# Tuning a minibinder against a DUF1795 protein

The target is a DUF1795 domain-containing protein from Nocardioides.

Target sequence: MTTAALVGCGGAEGPSGSPRSSTPPSAQASADASPTAASRVVEVNGAQLRVPADWSVGGGGTQRATISVPEDESGTSYGTGVFNADITLASDTEELAMGRANVAGGDAKRLPDVEFGGQSFFHLRELHGGIDSLDTYGTVINGSEVTVAWGFNAELATREQIDGWINQVMPTFKFEG

Starting binder sequence: NYEIIIELLYSPRNDDLDEEEIEEAIELIEALLEEVSEYPGDPESREQAIILKRLKERFIKKYMRKRFRR

This is the structural model for those sequences.
Amino acid sequence: MTTAALVGCGGAEGPSGSPRSSTPPSAQASADASPTAASRVVEVNGAQLRVPADWSVGGGGTQRATISVPEDESGTSYGTGVFNADITLASDTEELAMGRANVAGGDAKRLPDVEFGGQSFFHLRELHGGIDSLDTYGTVINGSEVTVAWGFNAELATREQIDGWINQVMPTFKFEG
Amino acid sequence: NYEIIIELLYSPRNDDLDEEEIEEAIELIEALLEEVSEYPGDPESREQAIILKRLKERFIKKYMRKRFRR
């Protein structure tokens, strides 16, 4: 009397005719190869990044951590990130960005803002004659300024490598405090 | 403590600091920031916090250069 139309609709659509089209396993594997695999959490004042297990993490205190790409065989670091979370004097991310750009001076370029963990970060890049590459990301959230400043040896690493290392970590950003 | 920060800022050795000395300076700046942050309504403390934050940023950049240039 009642339920026949409901059963026909639900049963036929869900398992067989659905958009469960034959997606190649490599597409699924690519999605599962996120930066969080084989990693550890680094936390500073409620802000978190996930860092690959073979990278070095150091630094002290509750407000700052040092994150380093593995050294080469001669012991030289390719690059280091400084992950910092402090009480801010800036009213918002834009004010922080302008202050940081002013301190960096004429060699700094402001690149388009980028979103990590649902938060908009400013992005400043400082290039020093092709020798150093500095990328600073920052945001203001809940009265805290959160920054990650990445410094790389541009004589040893290409832009593509540098961006690759940064992108293993920054998309994992999360603010819990 | 404030005098120590000024000495670090204007020391003839400022450009010659090694990694550990830079890290110690950052730690001192952080301790002073914590102290002045206990008085958020005091204009002098706010001005000191602004100076200390800019100094911390400068020393963090020095620290990174020492690490990837050693």

Every structure and binding outcome here is predicted, and none has been measured.

## Design 1

With methionine 64 to threonine and arginine 65 to lysine, the binder's predicted hold on the target is far weaker. Binder Met64 originally rests against target Val82, Leu134, Ala149 and Trp150, a hydrophobic patch that the short, polar threonine only grazes. Lysine keeps the salt bridge to target Asp132, so lost packing is the likelier cause. The starting sequence remains the current lead.

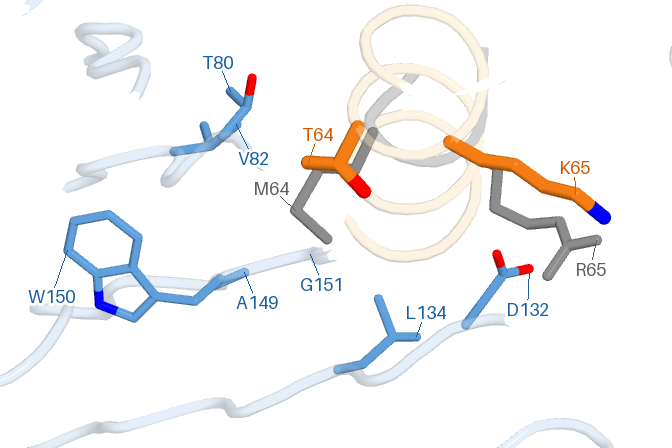
Methionine 64 to threonine and arginine 65 to lysine (old gray, new orange), with target residues including Val82, Asp132 and Leu134 (blue). In every panel, a dashed line is a polar contact in that particular model; some don't hold up in repeat predictions, and the text doesn't count them.

## Design 2

According to the structural model, changing glutamate 57 to serine and arginine 69 to isoleucine decreases binding. Binder Glu57 pairs with target Arg100, and binder Arg69 with target Asp132 and Glu155. Neither uncharged replacement keeps a steady contact, and either loss could matter. Both mutations are dropped.

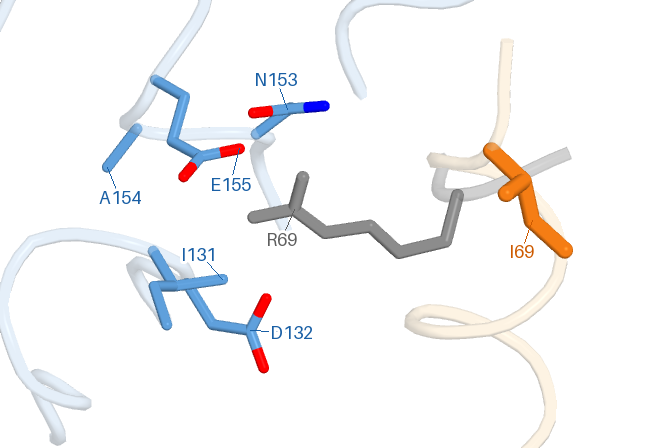
Arginine 69 to isoleucine, beside target Ile131, Asp132 and Glu155.

## Design 3

Modeled here are isoleucine 26 to glycine and glutamate 30 to leucine, which appear to impair binding severely. On the binder's second helix, Ile26 leans on target Arg64 while Glu30 complements its charge. These contacts vanish and the binder docks differently, suggesting that the pair helps orient it. The current lead stands.

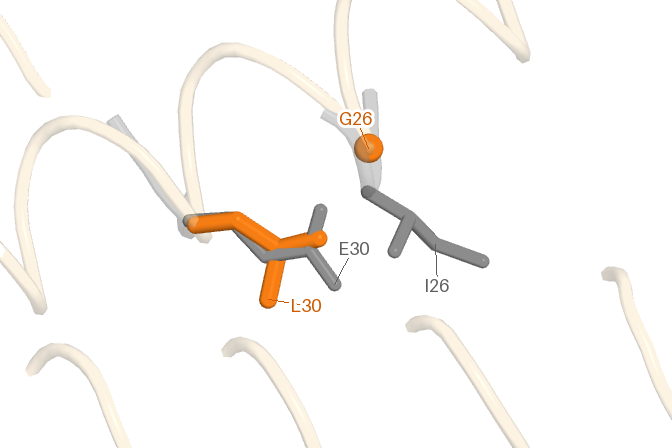
Isoleucine 26 to glycine and glutamate 30 to leucine, with the current lead overlaid on the variant's pose.

## Design 4

In simulations of the complex, the variant with arginine 54 to tyrosine and glutamate 57 to alanine binds about as favorably as the current lead. Both new side chains touch target Val103, and alanine still meets target Arg100, without the salt bridge. That bridge may be dispensable, or tyrosine may offset its loss. Neither mutation is adopted here.

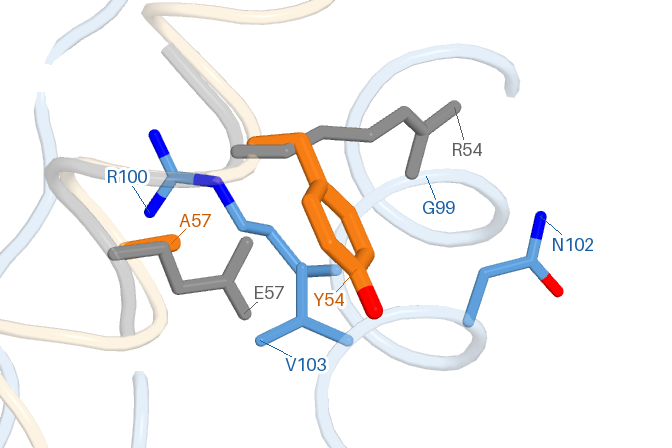
Arginine 54 to tyrosine and glutamate 57 to alanine, near target Arg100 and Val103.

## Design 5

With lysine 53 to methionine and lysine 56 to alanine, the computed grip on the target is much weaker. Binder Lys53 pairs with target Glu145, while binder Lys56 pairs with target Asp86 and hydrogen-bonds to target Gln63 and Asn84. In the variant the binder shifts, leaving methionine against target Val103 and alanine without a partner. This acidic region seems to favor positive charge, and both lysines stay.

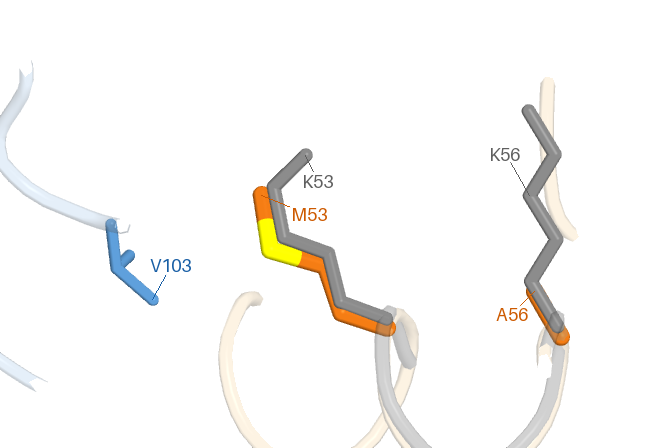
Lysine 53 to methionine and lysine 56 to alanine near target Val103, with the current lead overlaid on the variant's pose.

## Design 6

The model predicts that changing methionine 64 to leucine and phenylalanine 68 to isoleucine increases binding. Leucine retains target Val82, Leu134 and Ala149, trading Trp150 for Thr80 and Gly151. Isoleucine keeps phenylalanine's contacts with target Asp132, Gly151, Phe152 and Asn153, including the backbone hydrogen bond to Asn153. Branched hydrophobic side chains may fit these strands better, though neither mutation can be credited alone. This design becomes the current lead.

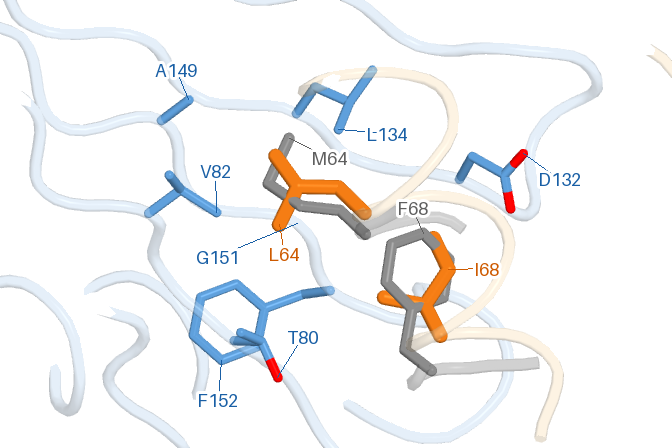
Methionine 64 to leucine and phenylalanine 68 to isoleucine, near target Val82, Leu134, Gly151 and Phe152.

## Design 7

The next model carries glutamate 57 to phenylalanine and arginine 65 to glutamate, which appear to impair binding greatly. The original residues form salt bridges with target Arg100 and Asp132, respectively. The variant cannot be placed reliably, so its contacts are unknown, although repulsion between binder Glu65 and target Asp132 is plausible. It is set aside.

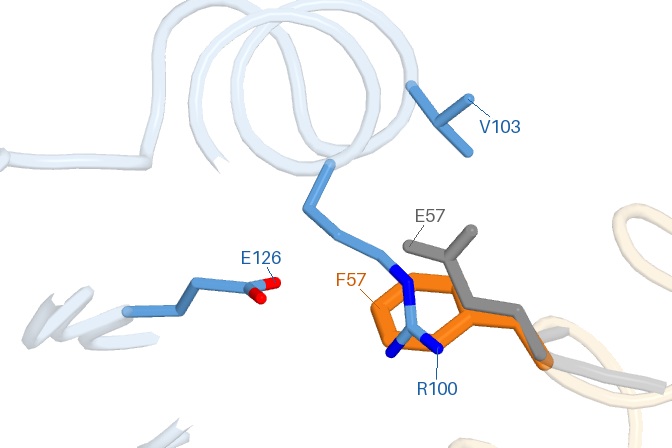
Glutamate 57 to phenylalanine near target Arg100, Val103 and Glu126, with the variant overlaid on the current lead's pose.

## Design 8

In simulations, the variant with isoleucine 26 to serine and arginine 67 to lysine binds far less favorably than the current lead. Serine only brushes target Arg64, and lysine loses arginine's hydrogen bonds to target Ser68 and Thr80. Lysine preserves charge but lacks arginine's broad hydrogen-bonding head, which may matter alongside the reduced packing. Neither mutation is kept.

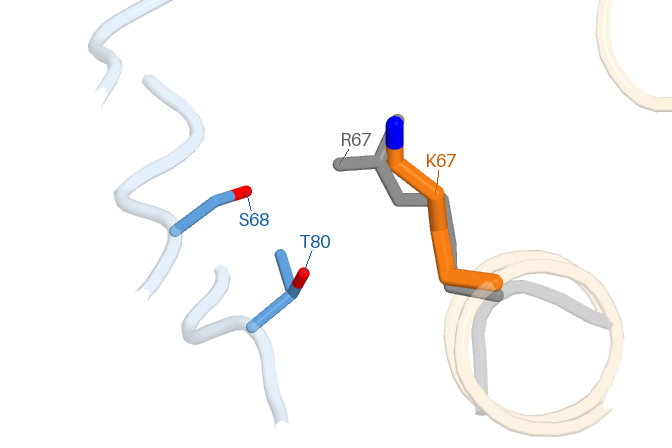
Arginine 67 to lysine, beside target Ser68 and Thr80.

## Design 9

With isoleucine 26 to glutamine and arginine 65 to asparagine, the binder's hold is expected to be far weaker. Packing against target Arg64 and the salt bridge to target Asp132 disappear as the binder changes position, and neither amide finds a lasting partner. The two effects cannot be separated, and the current lead is retained.

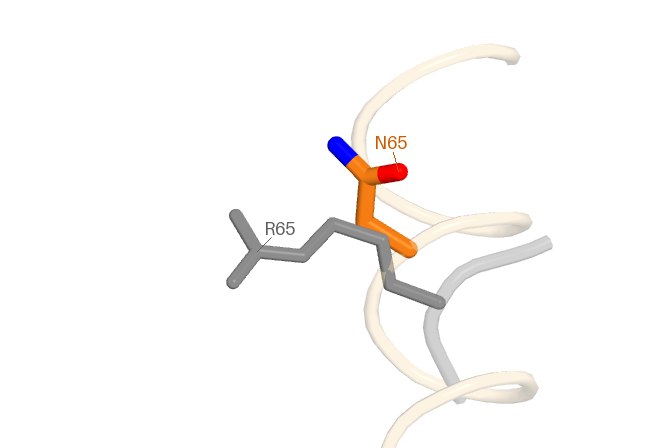
Arginine 65 to asparagine, with the current lead overlaid on the variant's pose.

## Design 10

According to the model, changing glutamate 30 to lysine and tyrosine 63 to arginine sharply decreases binding. Binder Glu30 pairs with target Arg64, and binder Tyr63 covers target Thr66 and Val82. The variant docks differently, with neither replacement engaged. Lysine may repel target Arg64, while arginine may be a poor substitute for the ring. Both are discarded.

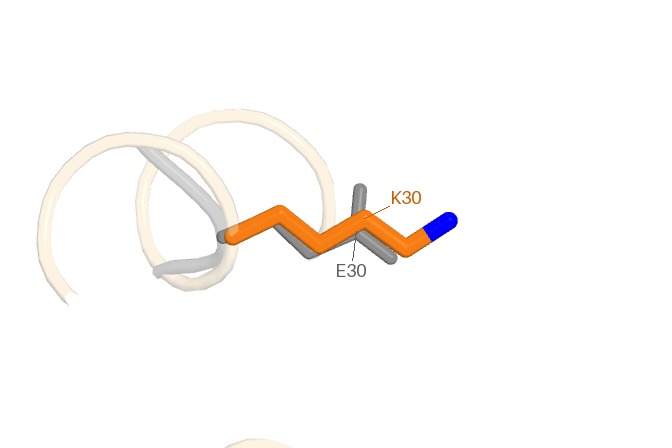
Glutamate 30 to lysine, with the current lead overlaid on the variant's pose.

## Design 11

This model combines glutamate 30 to arginine with isoleucine 68 to valine, and binding appears heavily impaired. The binder moves, losing position 30's salt bridge to target Arg64 and position 68's contacts around target Phe152. Charge reversal is again a suspect, but the shorter valine may contribute. The current lead is unchanged.

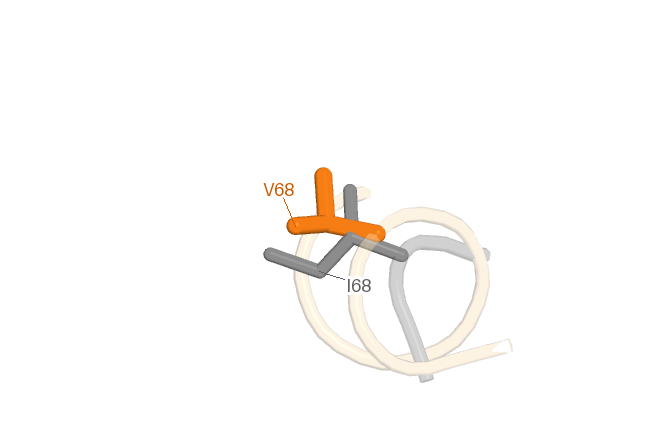
Isoleucine 68 to valine, with the current lead overlaid on the variant's pose.

## Design 12

In the simulated complex, the variant with leucine 64 to tyrosine and arginine 69 to methionine binds much less favorably than the current lead. The binder repositions, and neither new residue holds a contact. Tyrosine may be too bulky for leucine's place against target Val82 and Leu134, and methionine cannot form arginine's salt bridge with target Asp132. Both are dropped.

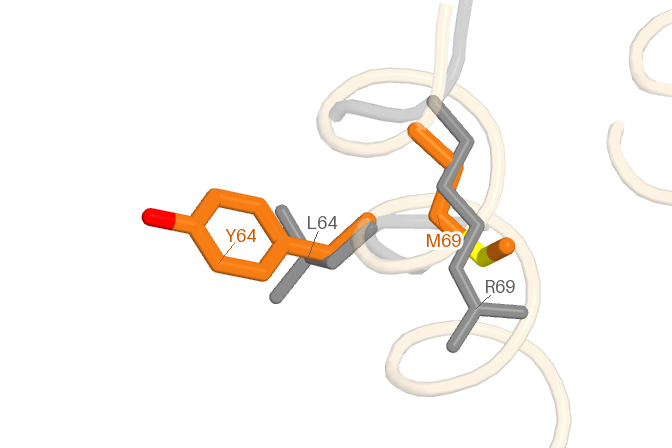
Leucine 64 to tyrosine and arginine 69 to methionine, with the current lead overlaid on the variant's pose.

## Design 13

With isoleucine 6 to arginine and arginine 54 to tyrosine, the predicted hold on the target is stronger. In the current lead, Arg54 has no stable target contact, whereas tyrosine settles against target Val103, a nonpolar partner suited to its ring. Binder position 6 makes no steady contact either way. The contacts point to tyrosine, but it is never tested alone, and design 4 includes it without a gain. Both mutations join the current lead.

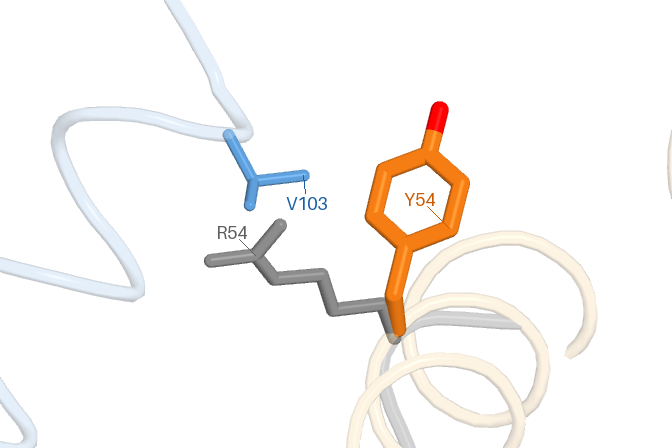
Arginine 54 to tyrosine, beside target Val103.

## Design 14

The structural model indicates that changing arginine 58 to lysine and tyrosine 63 to tryptophan decreases binding. Where arginine only skims target Val103, lysine lies against it and hydrogen-bonds to its backbone. Tryptophan keeps target Thr66 and Val82 and adds Thr80. These richer contacts do not explain the decline, and neither mutation is kept.

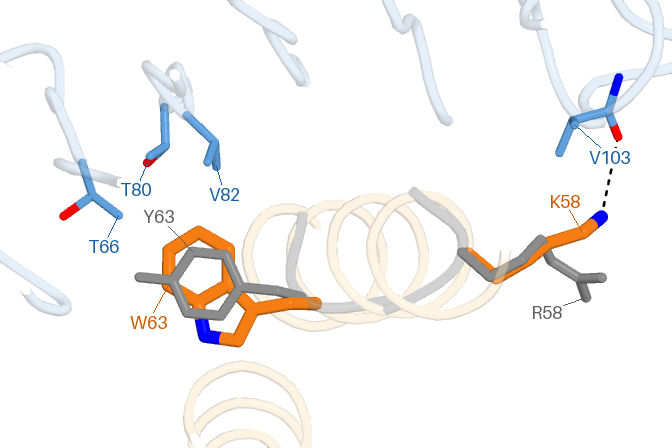
Arginine 58 to lysine and tyrosine 63 to tryptophan, near target Thr66, Thr80, Val82 and Val103.

## Design 15

Modeled in this case are isoleucine 29 to alanine and tyrosine 63 to tryptophan, which appear to impair binding. Binder position 29 has no steady target contact before or after. Tryptophan again reaches target Thr80, and binder Arg65 gains contact with target Leu134, but binder Arg67 loses its hydrogen bond to target Ser68. Tryptophan, shared with design 14, is the likelier cause, though it is never isolated. The current lead stands.

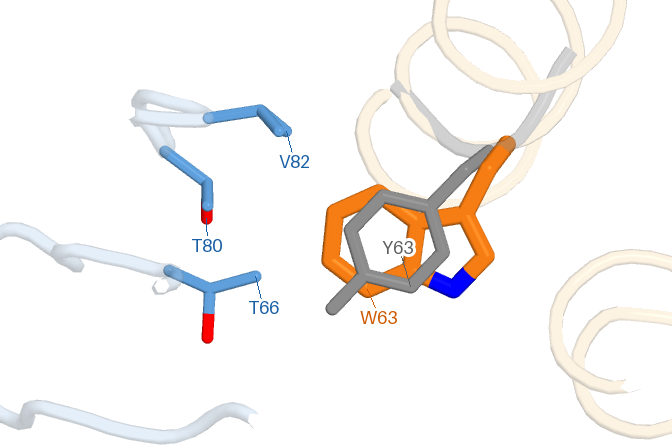
Tyrosine 63 to tryptophan, beside target Thr66, Thr80 and Val82.

## What this target wants from a binder

Design 13 is the best overall and is predicted to bind better than the start. It carries isoleucine 6 to arginine, arginine 54 to tyrosine, methionine 64 to leucine and phenylalanine 68 to isoleucine.

Final binder sequence: NYEIIRELLYSPRNDDLDEEEIEEAIELIEALLEEVSEYPGDPESREQAIILKYLKERFIKKYLRKRIRR

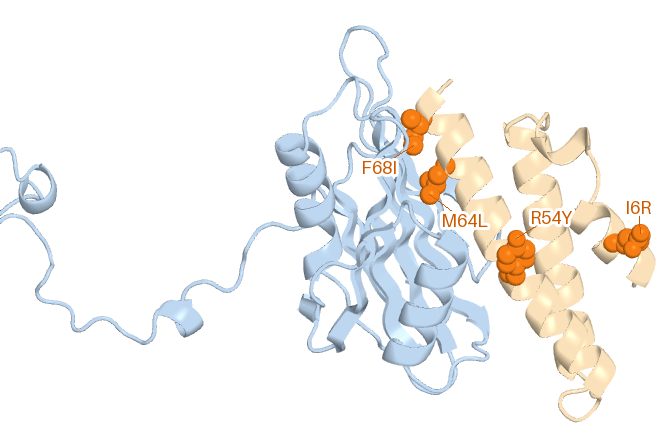
The final complex, with the target pale blue, the binder pale orange and the mutated side chains as orange spheres.

The binder's third helix carries most of the interface. Because mutations come in pairs, preferences at single positions are inferences. The predictions favor branched hydrophobic residues, binder Leu64 and Ile68, against the target strands bearing Val82, Ala149 and Phe152. They also favor tyrosines at binder positions 54 and 63, facing target Val103 and Val82, respectively.

Around this core, they favor complementary polar groups: binder Lys53 and Lys56 by target Glu145 and Asp86, binder Arg67 by target Ser68 and Thr80, and binder Arg65 and Arg69 by target His128 and Asp132. On the second helix, they favor keeping hydrophobic Ile26 and acidic Glu30 against target Arg64. Binder Glu57 pairs with target Arg100, although alanine is tolerated there alongside binder Tyr54.

The predictions disfavor binders with positive charge at 30, threonine or tyrosine at 64, tryptophan or arginine at 63, or neutral replacements for both Lys53 and Lys56. Added contacts alone do not ensure better predicted binding.